Biochemist: The target is Protein S100 from Acipenser, and the binder is a nanobody. Each chain is numbered sequentially from its first residue.
Target sequence: MSQLEGAMATIVSVFYKYAGKEGNQQTLSNVELKDLIKNELSKYLGNPKDQGSVDAIMKKLDDNKDGQVDFNEYLVLIGAITMLSNAMKDQKKK
Starting nanobody, our first template: QVQLAESGGGLVQAGGSLRLSCAASGRTSDLDAMGWFRQAPGKERDFVAGIYILGGNTYYADSVKGRFTITRDNYKNTLYLQMDSLKPEDTAVYYCKGVGLRLRENRVDTVWGQGTLVTVSS

A model of the two together, with the target as the first chain:
Amino acid sequence: MSQLEGAMATIVSVFYKYAGKEGNQQTLSNVELKDLIKNELSKYLGNPKDQGSVDAIMKKLDDNKDGQVDFNEYLVLIGAITMLSNAMKDQKKK
Amino acid sequence: QVQLAESGGGLVQAGGSLRLSCAASGRTSDLDAMGWFRQAPGKERDFVAGIYILGGNTYYADSVKGRFTITRDNYKNTLYLQMDSLKPEDTAVYYCKGVGLRLRENRVDTVWGQGTLVTVSS
Repeated sequence: MSQLEGAMATIVSVFYKYAGKEGNQQTLSNVELKDLIKNELSKYLGNPKDQGSVDAIMKKLDDNKDGQVDFNEYLVLIGAITMLSNAMKDQKKK
Repeated sequence: QVQLAESGGGLVQAGGSLRLSCAASGRTSDLDAMGWFRQAPGKERDFVAGIYILGGNTYYADSVKGRFTITRDNYKNTLYLQMDSLKPEDTAVYYCKGVGLRLRENRVDTVWGQGTLVTVSS
């Protein structure tokens, strides 16, 4: 398995690790998204319990306004964080 | 939409200290990260230090860890770089960079300051 294929599998598995703890196994609730950010993305987004812009992130990601983030919306977040990290040269090989 | 203005550069002896400032103005809420880069004569512009604004998390190039400290004043929208234990190889033009995510447009917007010269003499 290539390094890129492994990274893609990890992105998928992280989503489902948090999705469905509180019902819908195909989407992230507000609580589940906050847990994902806290445990997996805190370097970039901080601690959601401080009420920072997590509500703003949820609003931007929740395209159908049902209070749930589906996998496609999660990928938008992952892509955005990746673009931010790349622009800031957070990858030392650059 | 966002303007960055660096200050604080100058001539300093090896082992000395200097503090750079970068004042951000305009739509500063559009920024998601800020950082310092530097360019020595004949070299590429290299990363020095960065901060993610929402979480406040900082990170550094290996060559400056333990000597440089990046901080940000949220009320003044000003980024700082405290440079201690300066070495001649730190001589460069130091640039402030701001980056904003445009999620709906699937891109990042980058803004640079004009740069401030730091010269470290031995």
Structures and outcomes alike come from a computational model: they are likely, but nobody has verified them by experiment. The first step is V108L, in CDR3. How does the L108 variant bind compared with the template?

Structural biologist: It is predicted to bind just as the template does, so V108 stays. V108 packs against the target's M83, and L108 does the same. Both side chains are greasy, and the extra bulk of leucine finds no new partner, which probably explains the tie.

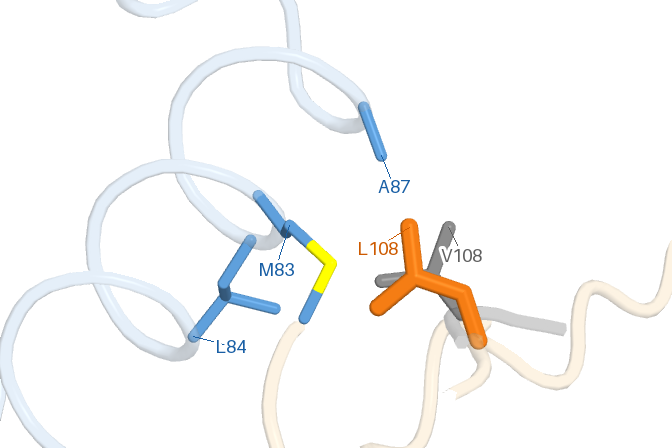
Close-up of V108L, with the old side chain in gray, the new one in orange and target residues M83, L84 and A87 in blue. Throughout, dashed lines are the polar contacts of just the one model drawn; the discussion ignores those that don't recur across predictions.

Biochemist: Next is Y52F, in CDR2. It removes only a hydroxyl. Should I expect it to boost binding?

Structural biologist: No, expect a decline, according to the prediction; Y52 is kept. Y52 packs on the target's K43, Y44 and L84 and hydrogen-bonds to its D90. F52 keeps L84 and picks up L45, but loses K43, Y44 and the bond to D90, while the binder's L54 lets go of L45. Phenylalanine has no hydroxyl for a polar partner, which likely accounts for much of the loss.

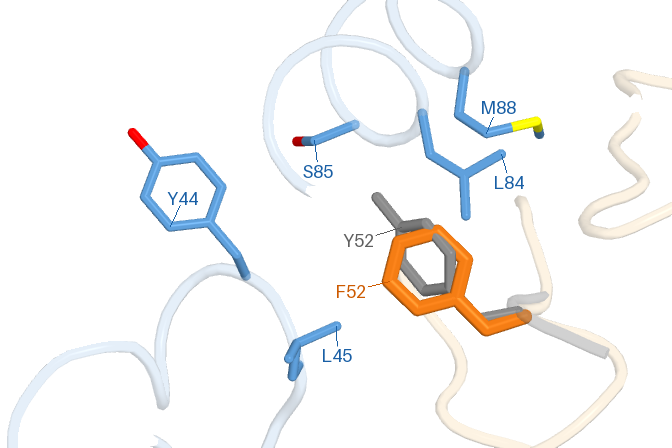
Close-up of Y52F, with the old binder laid onto the new pose and target residues Y44, L45, L84, S85 and M88 shown.

Biochemist: Staying in CDR2, take G55S. Is the S55 variant predicted to bind less well than the template?

Structural biologist: No; better binding is predicted, and S55 joins the template. G55 sits close to the target's Y44, L45 and G46 without making a real contact. The S55 side chain hydrogen-bonds to the backbone of K43. A small polar group where there was no side chain at all is a plausible source of the gain.

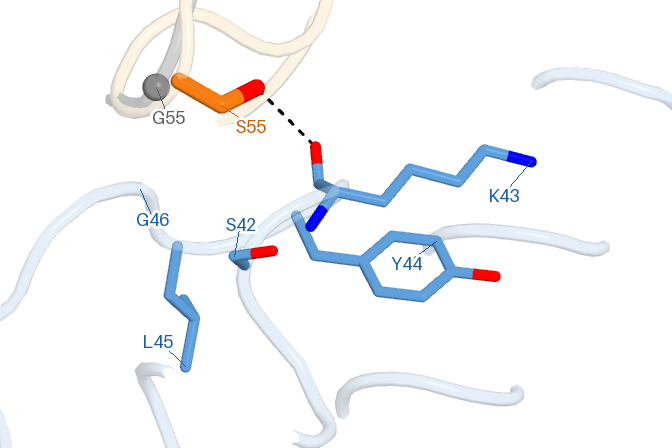
Close-up of G55S, with target residues S42, K43, Y44, L45 and G46.

Biochemist: With S55 in place, the next substitution is N57F, also in CDR2. What is the net effect on binding?

Structural biologist: A net gain, by prediction, so the template now carries S55 and F57. The N57 side chain hydrogen-bonds to the backbone of the target's K43. F57 gives that up and packs on K43 instead, and the binder's Y52 and S55 now pack on K43 too. The aromatic ring probably suits the long aliphatic part of a lysine side chain better than a short amide does.

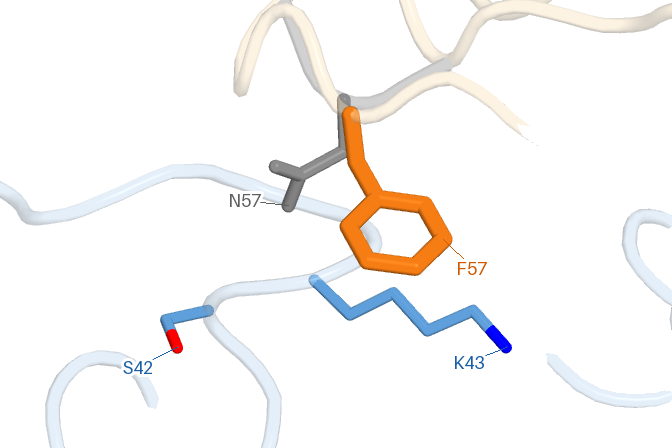
Close-up of N57F, with target residues S42 and K43.

Biochemist: Now Y59R, at the far end of CDR2. There is an acidic residue, D90, nearby on the target. How would you classify the effect on affinity: enhancing, neutral or detrimental?

Structural biologist: Detrimental, and by a large predicted margin; Y59 stays. The Y59 side chain hydrogen-bonds to the backbone of the target's M88 and packs on D90. R59 loses both and only comes near D90, with no salt bridge. Elsewhere Y52 swaps K43 for M88, and L103 gains L61, which evidently doesn't compensate. The likely cause is the loss of tyrosine's paired contacts, which opposite charge alone fails to replace.

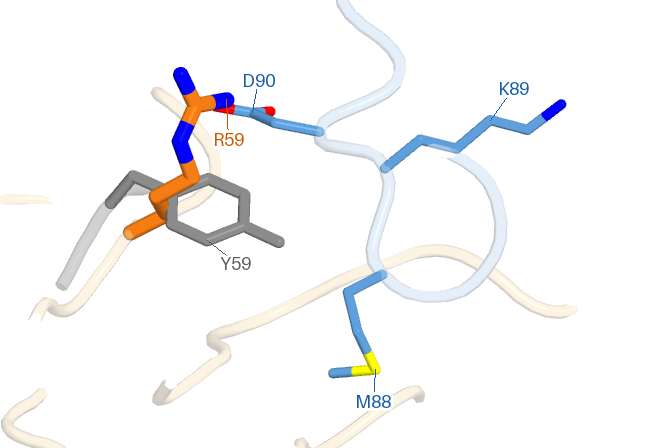
Close-up of Y59R, with target residues M88, K89 and D90.

Biochemist: Moving to the end of CDR3, what's the verdict on D109Y? It trades a charge for a large aromatic ring.

Structural biologist: Neutral: binding is predicted to be unchanged, and D109 remains. Neither side chain makes a lasting contact with the target. A residue that touches nothing probably has little to gain or lose from a new identity.

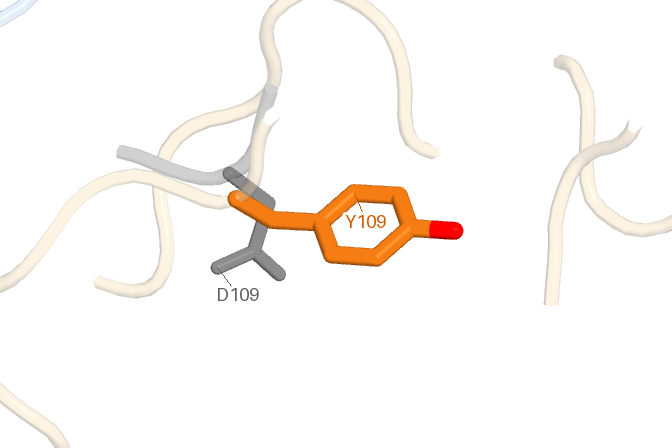
Close-up of D109Y, where no target residue is close enough to be drawn.

Biochemist: R104K, in CDR3, keeps the positive charge. How does the K104 variant compare with the template?

Structural biologist: It is predicted to bind about equally well, and the template keeps R104. In this template R104 only skirts the target's K59 and K60, and K104 makes no stable contact. Either way a positive side chain faces positive neighbours, so it's unsurprising that little changes.

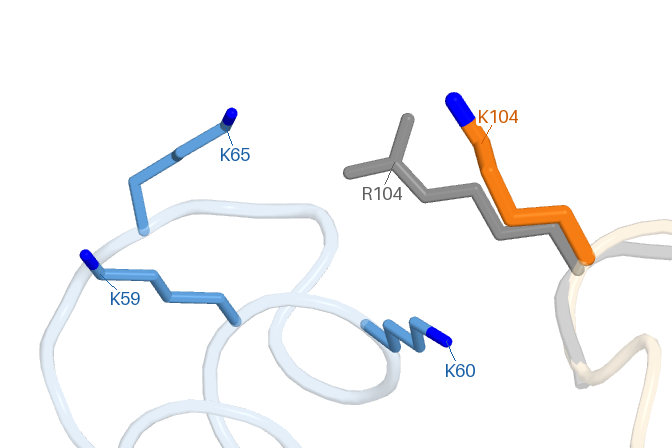
Close-up of R104K, with target residues K59, K60 and K65.

Biochemist: Back to position 108, this time with V108A. Should I expect a boost?

Structural biologist: No, expect no real change, by prediction; V108 stays. In the current template V108 packs on the target's M83 and L84, while A108 just grazes M83. Losing that packing without a predicted penalty suggests that this spot contributes little. It also fits the earlier leucine result.

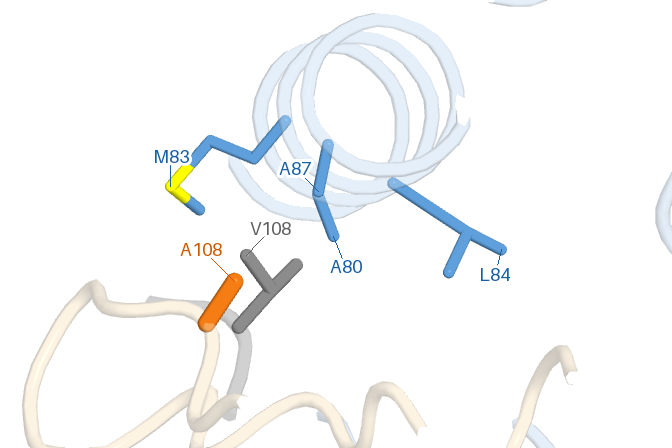
Close-up of V108A, with target residues A80, M83, L84 and A87.

Biochemist: L101V is in the middle of CDR3. Does the prediction put this variant behind the template?

Structural biologist: No, comparable binding is predicted, and L101 is retained. L101 packs on the target's A80 and L84, and so does V101. The binder's R104 also forms a salt bridge with the target's D63, yet the predicted outcome doesn't move. Preserved nonpolar packing probably explains the tie.

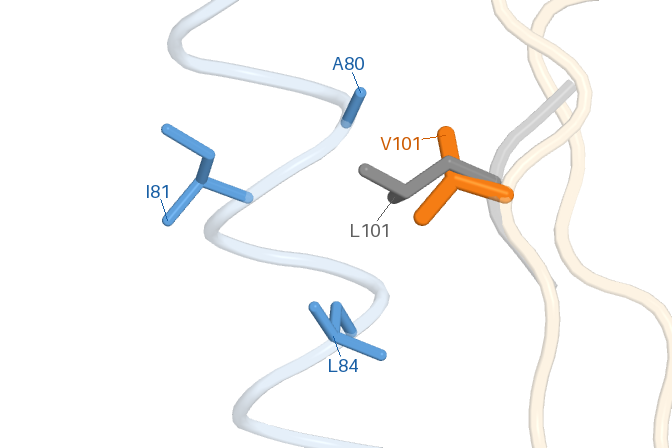
Close-up of L101V, with target residues A80, I81 and L84.

Biochemist: Then G35N, at the end of CDR1. What is the net effect of giving that glycine a polar side chain?

Structural biologist: A net loss in predicted binding, so G35 stays. G35 lies near the target's M88 with almost no contact. N35 does pack on M88, as do Y52 and Y59, and R104 pairs with D63. But the binder's F37 loses K89, and both Y52 and S55 lose K43. The added bulk seems to cost the neighbours more than it earns.

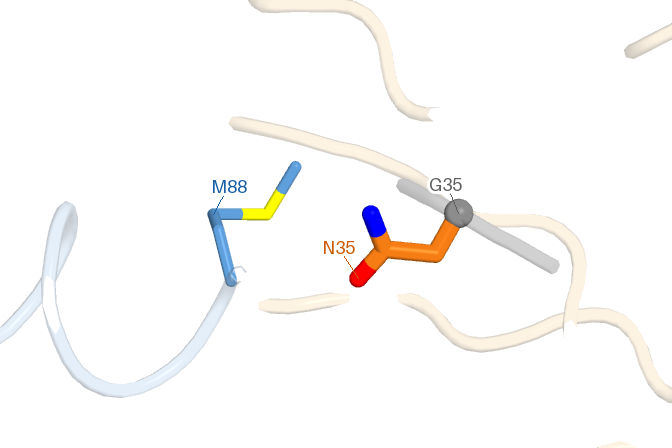
Close-up of G35N, with target residue M88.

Biochemist: Y52R returns to the CDR2 tyrosine. How would you classify it: enhancing, neutral or detrimental?

Structural biologist: Detrimental, again by a large predicted margin; Y52 stays. In the template Y52 packs on the target's K43, Y44, L84 and D90 and hydrogen-bonds to D90. With R52 the prediction doesn't settle on a trustworthy placement, so there are no new contacts to read. One plausible factor is that arginine puts a positive charge where K43 already sits and gives up the aromatic ring.

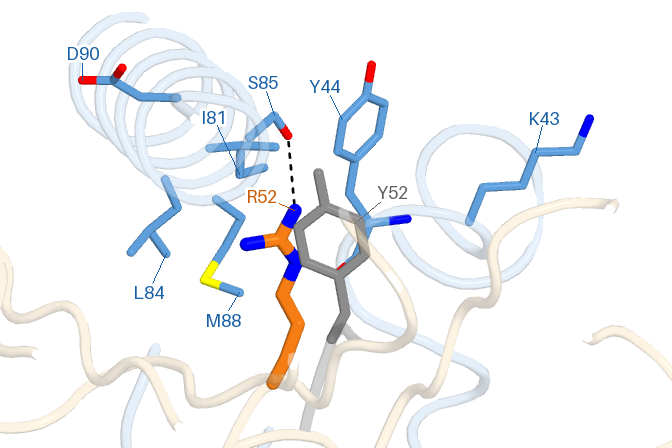
Close-up of Y52R, with target residues K43, Y44, I81, L84, S85, M88 and D90.

Biochemist: F57Y adds a hydroxyl to the ring at position 57. What's the verdict?

Structural biologist: Neutral. Predicted binding is unchanged, and F57 is kept. Both rings pack on the target's K43, and the new hydroxyl gains no partner. The aromatic ring appears to be what matters here.

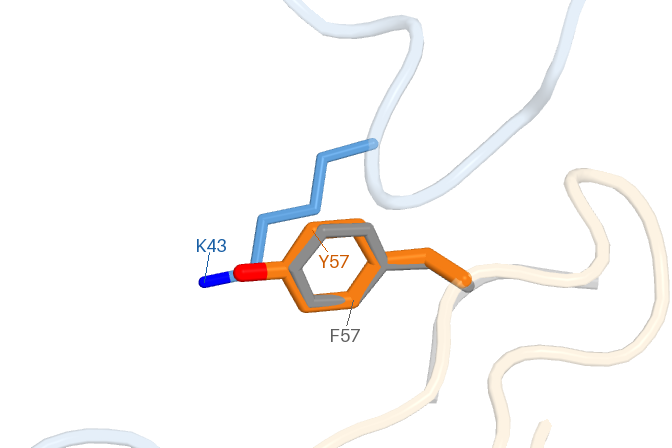
Close-up of F57Y, with target residue K43.

Biochemist: Position 101 again, now as L101M. How does the M101 variant bind compared with the template?

Structural biologist: More tightly, by prediction, so M101 joins S55 and F57 in the template. L101 packs on the target's A80 and L84; M101 keeps both and adds I81. The binder's L103 also gains L61, and R104 pairs with D63. That salt bridge appeared with V101 as well, without a gain, so it's unlikely to be enough by itself. The longer, nonpolar methionine reaching one more nonpolar residue is the simpler inference.

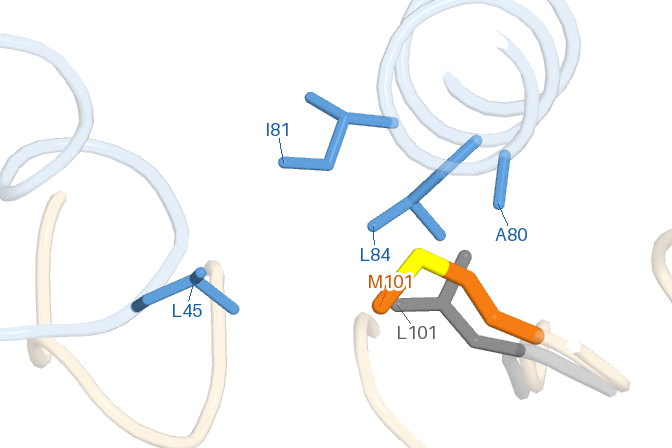
Close-up of L101M, with target residues L45, A80, I81 and L84.

Biochemist: V99M tries methionine elsewhere in CDR3. Should I expect it to boost binding too?

Structural biologist: No, a decline is predicted, and V99 stays. V99 packs on the target's L84, A87 and M88; M99 keeps only the last two. Y52 and Y59 shift onto M88, but Y52 loses its packing and hydrogen bond with D90, and Y59 loses its bond to the M88 backbone. The larger side chain probably disturbs the two tyrosines.

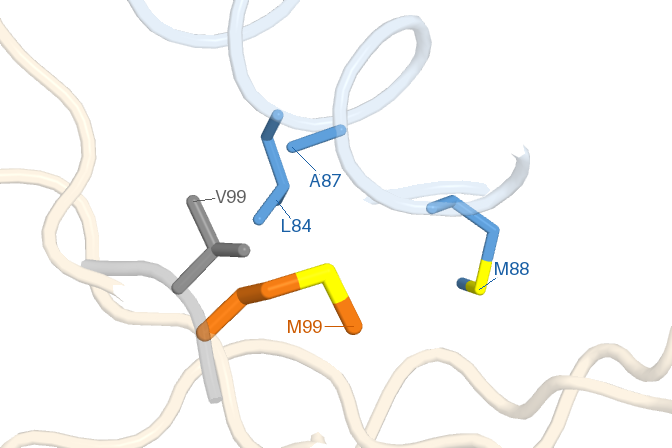
Close-up of V99M, with target residues L84, A87 and M88.

Biochemist: S55R replaces the serine gained earlier with something long and charged. Is this variant predicted to bind less well than the template?

Structural biologist: Yes, the prediction is for weaker binding, and S55 stays. S55 packs on the target's K43 and bonds to its backbone. R55 loses that bond, though it hydrogen-bonds to S42 and packs on S42, K43 and G46. More contacts, then, but a worse prediction; placing a positive charge beside K43 is a likely reason.

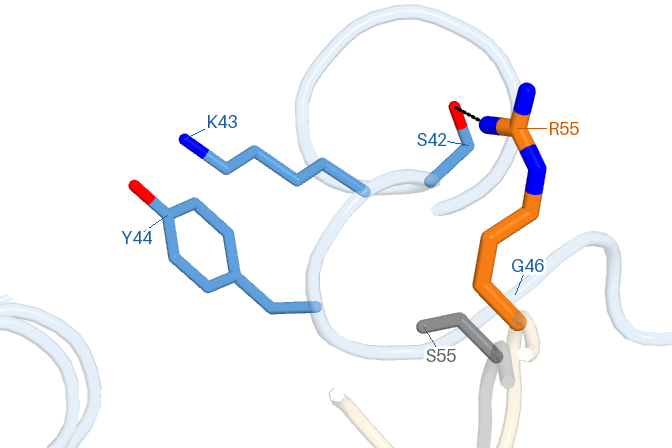
Close-up of S55R, with target residues S42, K43, Y44 and G46.

Biochemist: G35N comes up again, now with M101 in the template. What is the net effect this time?

Structural biologist: A net loss, by prediction, and G35 remains. N35 now packs on the target's M88 and hydrogen-bonds to its backbone, and Y52 and Y59 also pack on M88. In exchange A33 loses L84, while F37 and F47 both lose K89. As before, the larger side chain seems to gain its own contacts at its neighbours' expense.

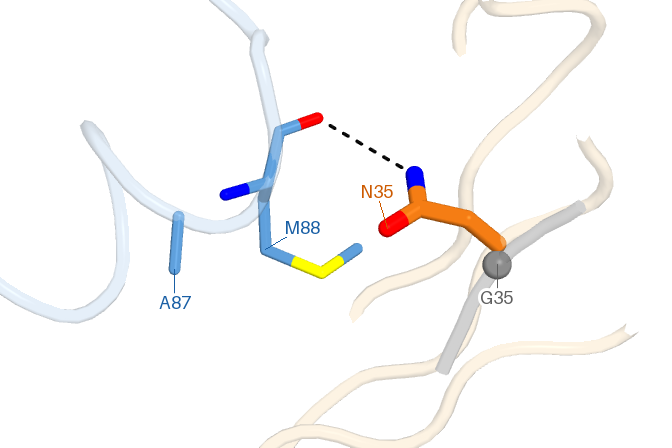
Close-up of G35N in the M101 template, with target residues A87 and M88.

Biochemist: And N106Y, in CDR3: enhancing, neutral or detrimental?

Structural biologist: Neutral, as predicted, so N106 stays. N106 only brushes the target's M83, whereas Y106 packs on V76. The contacts don't explain why that new packing brings no benefit.

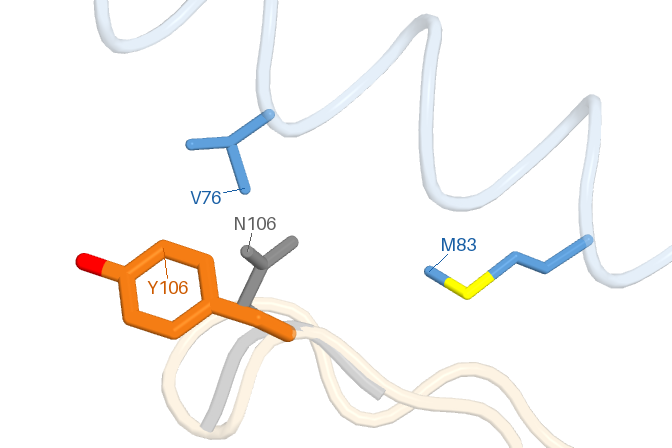
Close-up of N106Y, with target residues V76 and M83.

Biochemist: Where does that leave the template?

Structural biologist: The best design is the starting nanobody with G55S/N57F/L101M, predicted to bind far better than the start.
Final nanobody: QVQLAESGGGLVQAGGSLRLSCAASGRTSDLDAMGWFRQAPGKERDFVAGIYILSGFTYYADSVKGRFTITRDNYKNTLYLQMDSLKPEDTAVYYCKGVGMRLRENRVDTVWGQGTLVTVSS

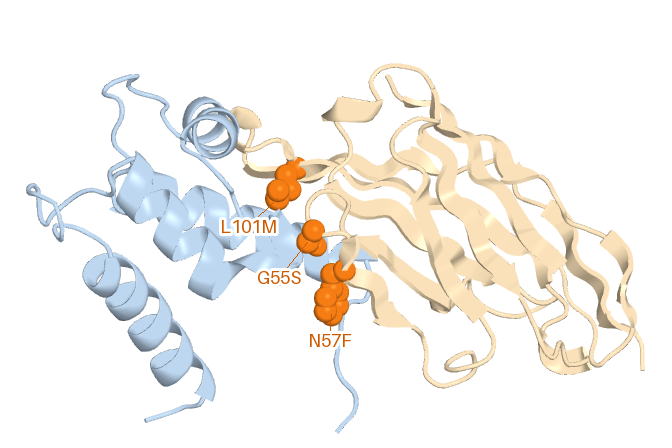
The whole final complex, with the target in pale blue, the binder in pale orange and the side chains that differ from the start as orange spheres.

Biochemist: So what does this target want from a binder?

Structural biologist: The predictions favor a nonpolar CDR3 core over the helical surface around A80, I81, L84, A87 and M88. At 101, methionine does best, with leucine and valine level behind it. At 99, compact valine is preferred to methionine, so extra length helps only in the right place.

In CDR2, tyrosine at 52 serves both K43 and D90; losing the hydroxyl is predicted to hurt, and arginine to hurt far more. Y59 also looks important, though arginine is the only replacement tried. Around K43, position 55 favors a small hydroxyl side chain over either glycine or arginine, and 57 favors an aromatic ring, whether phenylalanine or tyrosine.

Biochemist: And what should be avoided?

Structural biologist: The predictions speak against arginine at 52, 55 and 59, and against asparagine at 35, where glycine wins in both templates. Don't count contacts as proof of a gain: R55 and N35 both make new ones and are still predicted to be worse. Positions 106, 108 and 109 tolerated every substitution tried, so they seem to offer freedom rather than affinity. R104 is less certain. Lysine matched it before M101 arrived, but in the final complex R104 pairs with D63 and hydrogen-bonds to the K59 backbone, and no substitution there has been tried since.